Antibody mutations at the interface with a LysR family protein

The target was a regulatory helix-turn-helix protein of the LysR family from Stella, possibly a single domain of it. The site was largely helical and rich in arginine.

Target sequence: MPSDEDAIRQQLRQRNLEAFRIVCETGSVTRAAERLKLSQPAVSQLIARIERSFGLRLFDRGLGRRLEATPAARALYLDVCRTLDAMARLEAAAVSLAKTRPAVKAGYGSDLSFYGD

Starting antibody Fv: VH: EVQLQESGPSLVKPSQTLSLTCSVTGDSITYGLWSWIRKFPGNKLEYMGYILANGWTYYHPSLKSRISITRDTSKNQYYLQLNSVTTEDTATYYCARGLLEYWGQGTSVTVSS VL: DIVLTQSPATLSVTPGDSVSLSCRASQSIYSYLHWYQQKSHESPRLLIKYASTLESGIPSRFSGSGSGTDFTLSINSVETEDFGMYFCQQFKTLPFTFGGGTKLEIK

Backbone model:
Amino acid sequence: MPSDEDAIRQQLRQRNLEAFRIVCETGSVTRAAERLKLSQPAVSQLIARIERSFGLRLFDRGLGRRLEATPAARALYLDVCRTLDAMARLEAAAVSLAKTRPAVKAGYGSDLSFYGD
Amino acid sequence: EVQLQESGPSLVKPSQTLSLTCSVTGDSITYGLWSWIRKFPGNKLEYMGYILANGWTYYHPSLKSRISITRDTSKNQYYLQLNSVTTEDTATYYCARGLLEYWGQGTSVTVSS
Amino acid sequence: DIVLTQSPATLSVTPGDSVSLSCRASQSIYSYLHWYQQKSHESPRLLIKYASTLESGIPSRFSGSGSGTDFTLSINSVETEDFGMYFCQQFKTLPFTFGGGTKLEIK
């Protein structure tokens, strides 16, 4: 069974960070759900997981149905934006490298003799 | 494709309020981070602040007594107000999106009697 | 505020030369630095993001390197369209700040 630390690290996924960013920007679980193509309860769970992972309250109820970012959420917003950009840049780099693999690598990559006979 | 276009007066008298509009097309200001930057004579750039769709703002500490950034999501526009201007506020003003990936064309503003 | 110091202030070259522009930060900004080009009467154009990532649509003769406090923009074989101003910008800490610029001009 993963430790509590491992579970916390696994909860800091791209989707949780995306939900956090959109709720910071809009004040709206509904708009985050629409943009992420998720239900409102699913977005609320993503937010709750990041709050538990950090040990921080990130949003308070504002006027009407809006959420307001706490000082902690405001302090983390740019870090989250830069983290999501880093994930996107990593994905783009991996795609580019896959396109530049030598054609022989397909034959070399079928080096299935490594695993079997 | 996101495009930003600044508009407003090119001449403002000292002590007046400078008011500029950023009109955004190709993207919605209901998401993201929307900034104002200015470039002084001599090519010095200064980050002035930003607004998020929910009205949350950041202002440069040297400006926060005089600056206001607002938005109208129904017009897809956001705004700069700079109060009590002096000749030192003469600059080209830019709006920009995100971590400054997209910039408007800029609008030149002179503060002069 | 994080101060970015660009050098040289002016760089005069002949098309075909290879050049390097320097940006130094007053404290570590990791790799949270962008490079921009700005020609007369135009908006800034993003060239390099996160110190070393070439922006889509930018010619491969442009490259960026460095981390921490010392950053370099390199142009391999300058073309006539490359003359203009070059700025670095940090986005680690608010307020975001810019370098003073390097003017790349024809010799």

Residues are numbered sequentially along each chain, with H: and L: marking the antibody's heavy and light chains and target residues left unprefixed. All structures and binding effects were predicted by computation, and none was measured.

(1) According to the model, L:Tyr32Lys likely diminished binding greatly. The tyrosine had rested against Arg82, whereas the mutant found no reliable pose. A positive charge beside this arginine was presumably repelled.

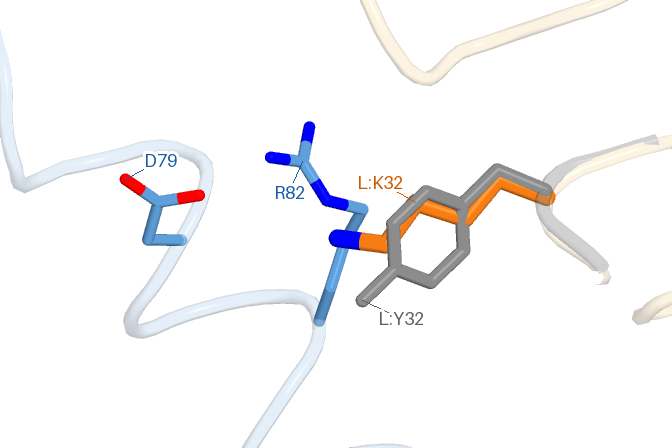
L:Tyr32Lys, laid onto the earlier pose, is shown with Asp79 and Arg82 (old side chain gray, new orange, target residues blue). Dashes in these pictures mark polar contacts in a single prediction; only those that persist from model to model count as bonds in the text.

(2) Carrying H:Leu52Asn, the binder was predicted to attach far less firmly. Leucine had lain against Glu25 and Tyr77, and the candidate could not be placed with confidence. A small polar amide was probably a poor substitute for that aliphatic fit.

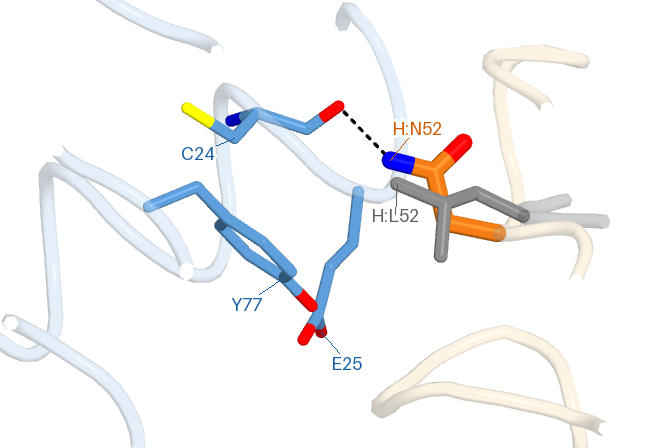
H:Leu52Asn is shown with Cys24, Glu25 and Tyr77.

(3) The L:Tyr50Trp variant showed much poorer predicted binding. Tyrosine had hydrogen-bonded to Asp85 and packed against both it and Arg89. Tryptophan, bulkier and lacking the hydroxyl, may have been unable to reproduce that arrangement, and no dependable pose emerged.

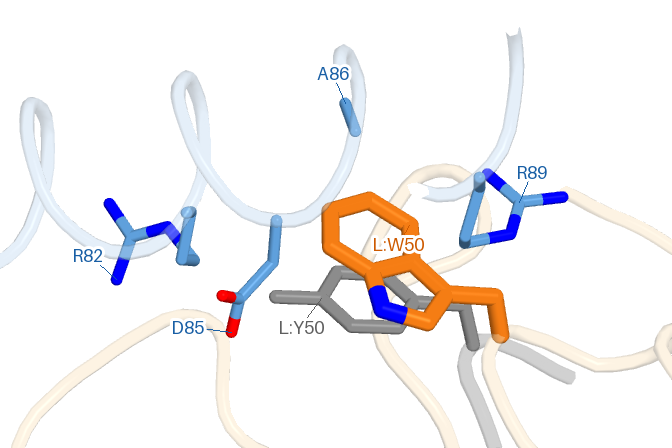
L:Tyr50Trp is shown with Arg82, Asp85, Ala86 and Arg89.

(4) Relative to the current lead, H:Gly32Pro, H:Asn54Thr, L:Tyr50Ile and L:Thr53Pro together made the modelled interaction far weaker. The original residues had supplied hydrogen bonds to Glu25, Cys24 and Asp85, and packing on Thr26 and Arg89. The candidate's pose was uncertain, and no single mutation could be blamed.

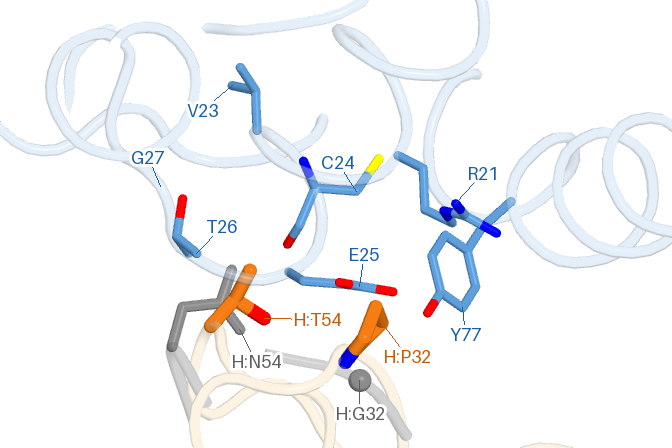
H:Asn54Thr and H:Gly32Pro, laid onto the earlier pose, are shown with Arg21, Cys24, Glu25, Thr26 and Tyr77.

(5) What H:Gly32Arg produced was tighter predicted binding, and this candidate became the current lead. The backbone hydrogen bond to Glu25 persisted, while the new side chain lay near the like-charged Arg35. These contacts did not explain the gain.

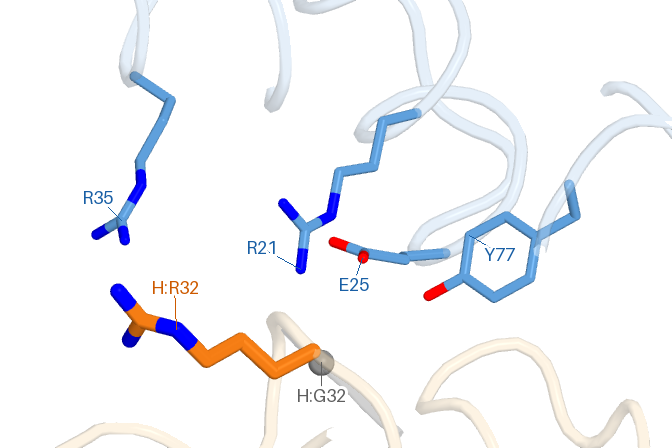
H:Gly32Arg is shown with Arg21, Glu25, Arg35 and Tyr77.

(6) Relative to the current lead, H:Arg32Leu probably bound far worse in the model. Arginine had held the backbone bond to Glu25, but leucine yielded no trustworthy pose. A branched hydrophobic side chain perhaps suited these charged surroundings less than either glycine or a flexible polar one.

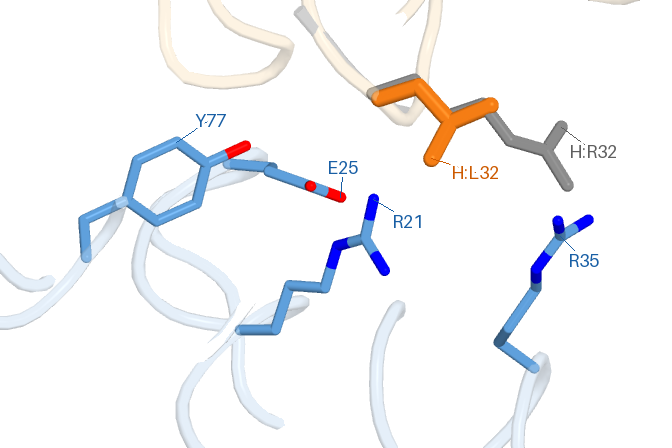
H:Arg32Leu, laid onto the earlier pose, is shown with Arg21, Glu25, Arg35 and Tyr77.

(7) By the model's account, L:Phe96Arg likely reduced binding sharply. Phenylalanine had covered Leu78, whereas arginine made no lasting contact, plausibly because a charge suited that nonpolar surface badly. The pose shifted: H:Asp27 gained a salt bridge to Arg35, but H:Leu52 left Tyr77 and H:Asn54 lost its bond to Cys24.

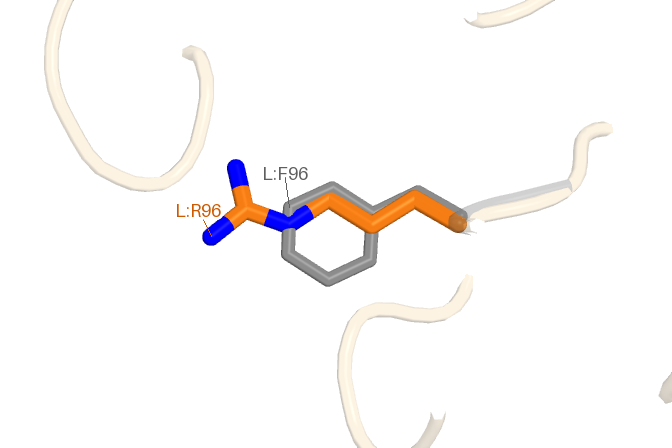
L:Phe96Arg is shown with the old binder laid onto the new pose and no target residue near enough to draw.

(8) Carrying L:Tyr50Phe, the binder was expected to attach much less firmly. The ring still met Asp85 and Arg89, and now Ala86, but the hydrogen bond to Asp85 disappeared. A new bond from L:Thr53 to Arg89 did not compensate. Since only the hydroxyl had been removed, its bond appeared important.

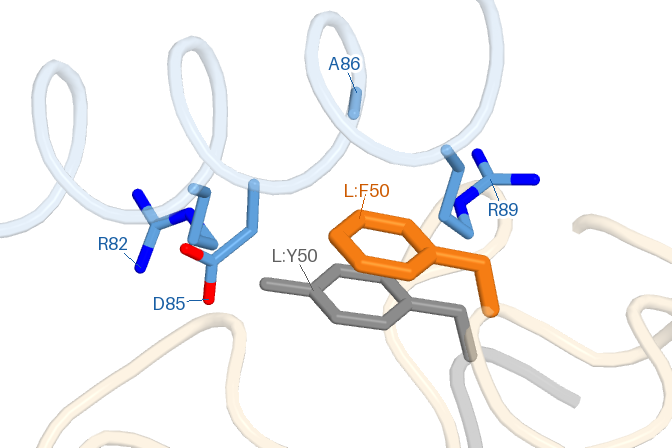
L:Tyr50Phe is shown with Arg82, Asp85, Ala86 and Arg89.

(9) The H:Tyr31Arg variant showed poorer computed binding. Tyrosine had packed across Ile22, Thr26 and Arg35; arginine gave up that packing and brought a like charge close to Arg35. Both changes probably cost more than H:Thr30 recovered through new hydrogen bonds to Arg35.

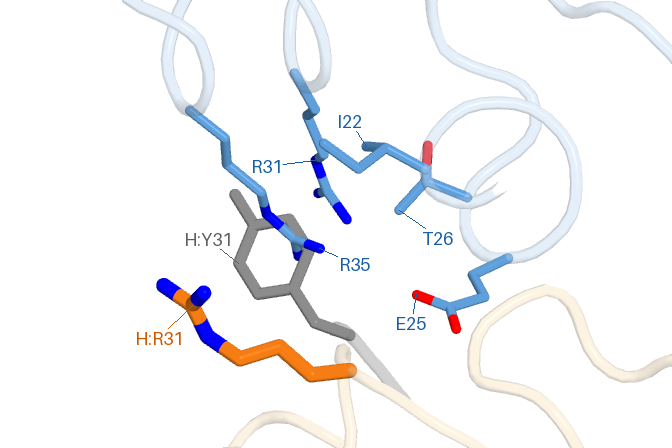
H:Tyr31Arg is shown with Ile22, Glu25, Thr26, Arg31 and Arg35.

(10) Relative to the current lead, which now carried H:Arg32, L:Tyr32Lys made the predicted interaction far weaker. Packing on Arg82 again gave way to an unreliable pose, consistent with repulsion that the heavy-chain mutation could not offset.

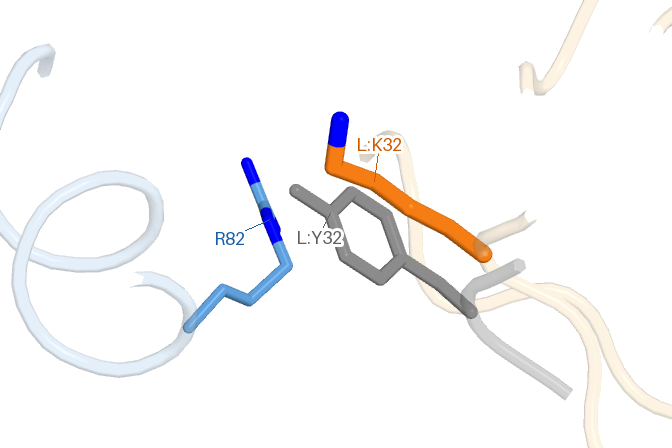
L:Tyr32Lys is shown with Arg82.

(11) What H:Trp56Asp produced was much weaker modelled binding. The indole had spanned Cys24, Arg74 and Tyr77, while aspartate kept no stable contact. Although its charge complemented Arg74, it was probably too short and polar to replace the broad ring.

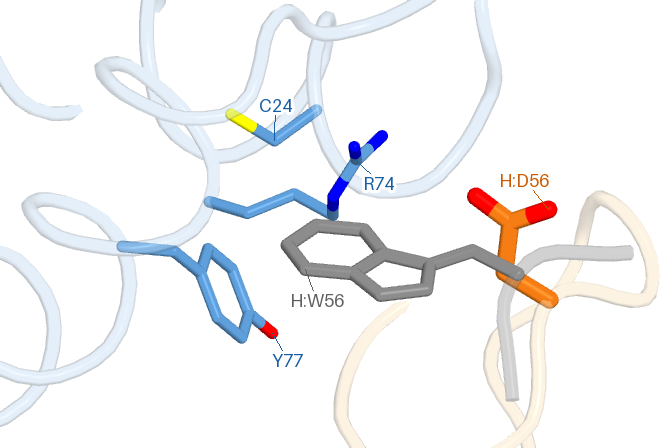
H:Trp56Asp is shown with Cys24, Arg74 and Tyr77.

(12) Relative to the current lead, H:Leu99Phe was predicted to bind better, and it was carried forward. Leucine in this CDR-H3 position had only grazed Leu78, Arg82 and Asp85, whereas phenylalanine packed against Leu78, Cys81 and Arg82. The larger ring seemed to fill spare room, outweighing a lost backbone bond from L:Lys92 to Arg82.

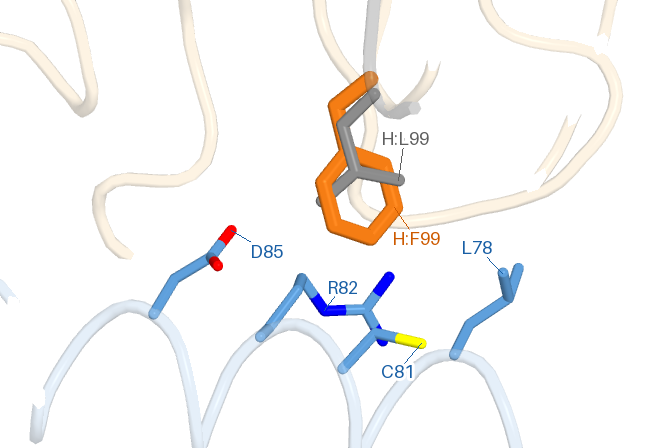
H:Leu99Phe is shown with Leu78, Cys81, Arg82 and Asp85.

(13) According to the model, combining H:Ala53Pro, H:Asn54His, H:Phe99Tyr and L:Tyr50Val likely diminished binding greatly. The mutations altered the loop beside Cys24 and Glu25, the ring on Leu78 and the hydrogen-bond partner of Asp85, leaving no credible pose. Losing the L:Tyr50 hydroxyl might have sufficed, but the effects were inseparable.

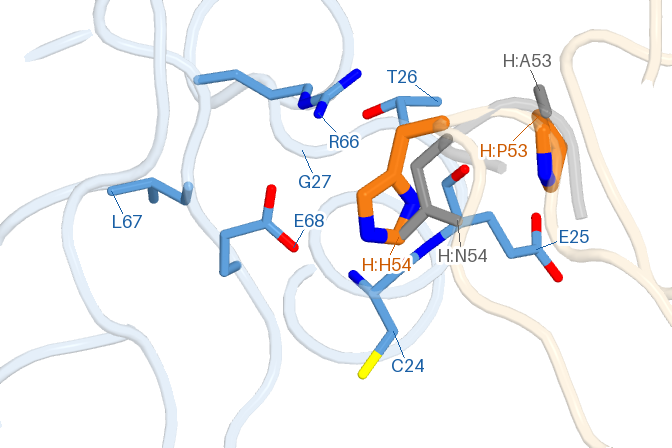
H:Asn54His and H:Ala53Pro are shown with Cys24, Glu25, Thr26, Gly27 and Arg66.

(14) Carrying H:Leu52Phe, the binder was predicted to attach far less firmly. Phenylalanine touched Glu25 and Tyr77 as leucine had; elsewhere, H:Leu33 gained packing on Tyr77 and H:Thr30 lost it on Arg31. The contacts gave no clear cause, though the asparagine and phenylalanine results together suggested a need for leucine's particular shape.

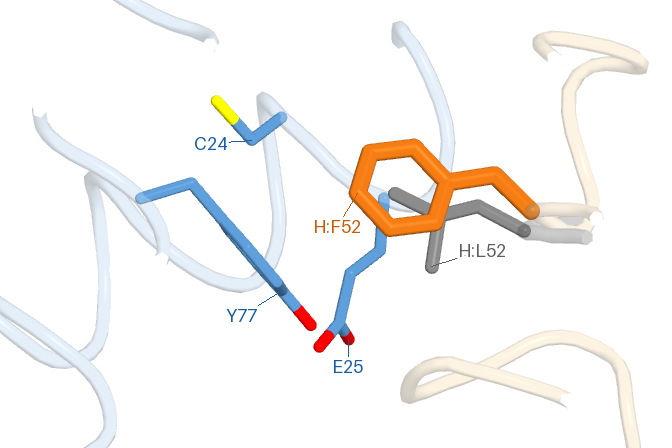
H:Leu52Phe is shown with Cys24, Glu25 and Tyr77.

(15) The L:Tyr32Ala variant showed essentially unchanged predicted binding and was not adopted. Alanine scarcely reached Arg82, on which tyrosine had packed, and L:Lys92 now lay near that arginine. The ring thus seemed dispensable, implying that the earlier penalty for lysine came from its charge or length.

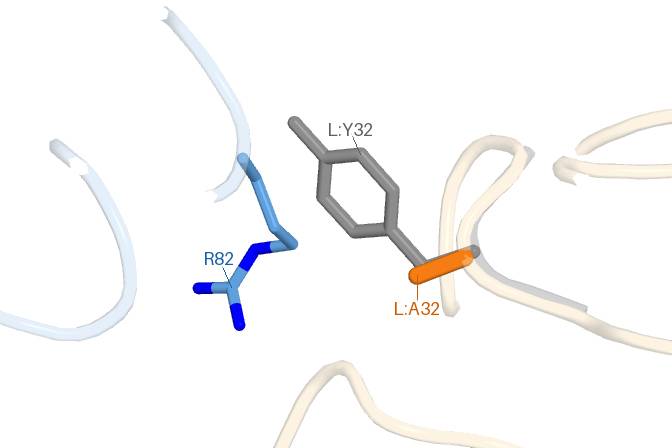
L:Tyr32Ala is shown with Arg82.

(16) Relative to the current lead, H:Tyr31Phe, H:Leu33Phe, H:Ala53Ser and H:Asn54Ser together made the computed interaction stronger, and all were retained. H:Phe31 preserved the packing on Ile22, Thr26 and Arg35, while H:Phe33 pressed against Tyr77 and Leu78, which leucine had merely brushed. H:Ser53 hydrogen-bonded to the Glu25 backbone, where alanine had by then made little contact. H:Ser54 kept asparagine's bonds to Cys24 and Glu25 but not its packing on Glu25. The added packing and hydrogen bonding plausibly helped, although no mutation was tested alone.

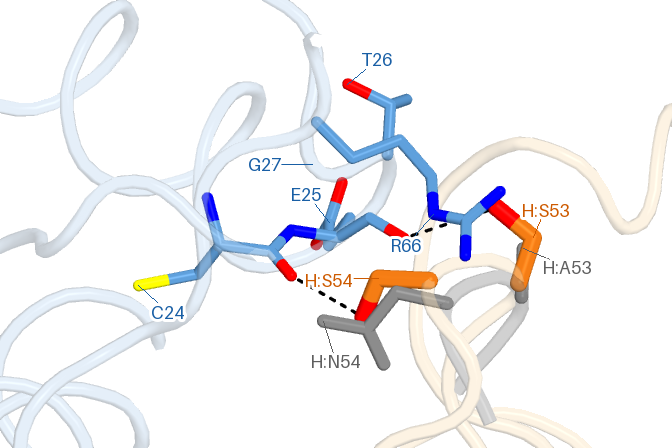
H:Asn54Ser and H:Ala53Ser are shown with Cys24, Glu25, Thr26, Gly27 and Arg66.

(17) What H:Phe99Val produced was weaker predicted binding. Packing on Leu78, Cys81 and Arg82 dwindled to a faint touch on Leu78, and H:Phe33 and L:Leu94 also lost their packing there. L:Lys92 regained its bond to Arg82, but valine, like leucine, appeared too small for the space.

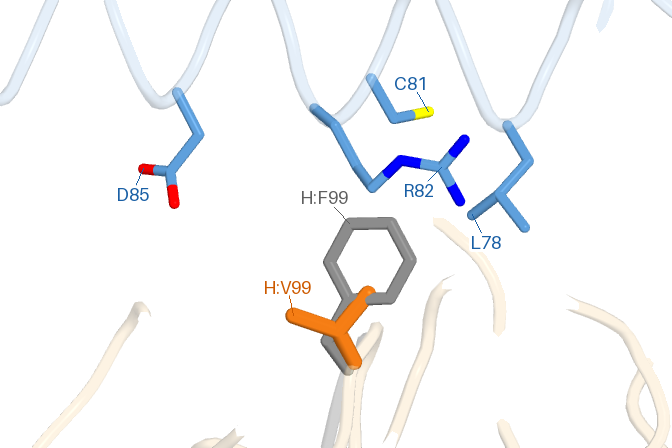
H:Phe99Val is shown with Leu78, Cys81, Arg82 and Asp85.

The best design overall was candidate 16, which carried H:Tyr31Phe, H:Gly32Arg, H:Leu33Phe, H:Ala53Ser, H:Asn54Ser and H:Leu99Phe with an unchanged light chain. It was predicted to bind far better than the starting antibody, through a confidently modelled interface.

Final sequence: VH: EVQLQESGPSLVKPSQTLSLTCSVTGDSITFRFWSWIRKFPGNKLEYMGYILSSGWTYYHPSLKSRISITRDTSKNQYYLQLNSVTTEDTATYYCARGFLEYWGQGTSVTVSS VL: DIVLTQSPATLSVTPGDSVSLSCRASQSIYSYLHWYQQKSHESPRLLIKYASTLESGIPSRFSGSGSGTDFTLSINSVETEDFGMYFCQQFKTLPFTFGGGTKLEIK

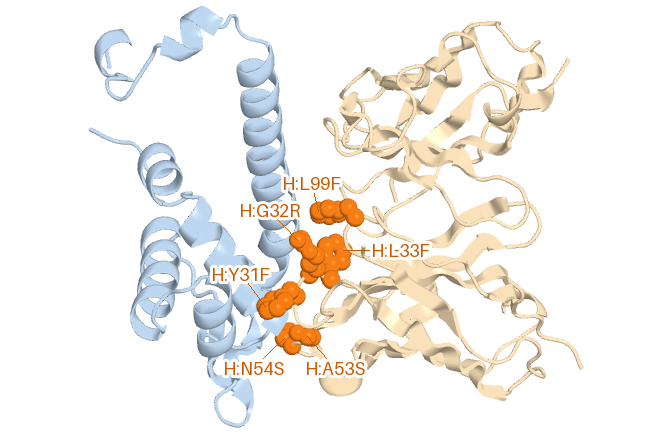
The final complex is shown with the target pale blue, the binder pale orange and the side chains differing from the start as orange spheres.

The predictions favored broad nonpolar cover of the target surface around Tyr77, Leu78 and Cys81, supplied by H:Trp56, H:Phe99 and L:Phe96, with leucine at H:52 and support from H:Phe33 and L:Leu94. Around Glu25 they favored an aromatic ring at H:31, arginine at H:32 and, as part of a combined change, serines at H:53 and H:54 bonding to the target backbone. At Asp85 they favored tyrosine at L:50, with its hydroxyl intact, while L:32 accepted either tyrosine or alanine. They disfavored positive charge at L:32 and H:31, beside Arg82 and Arg35, as well as charged replacements for H:Trp56 or L:Phe96, leucine at H:32, asparagine or phenylalanine at H:52, and smaller aliphatic side chains at H:99.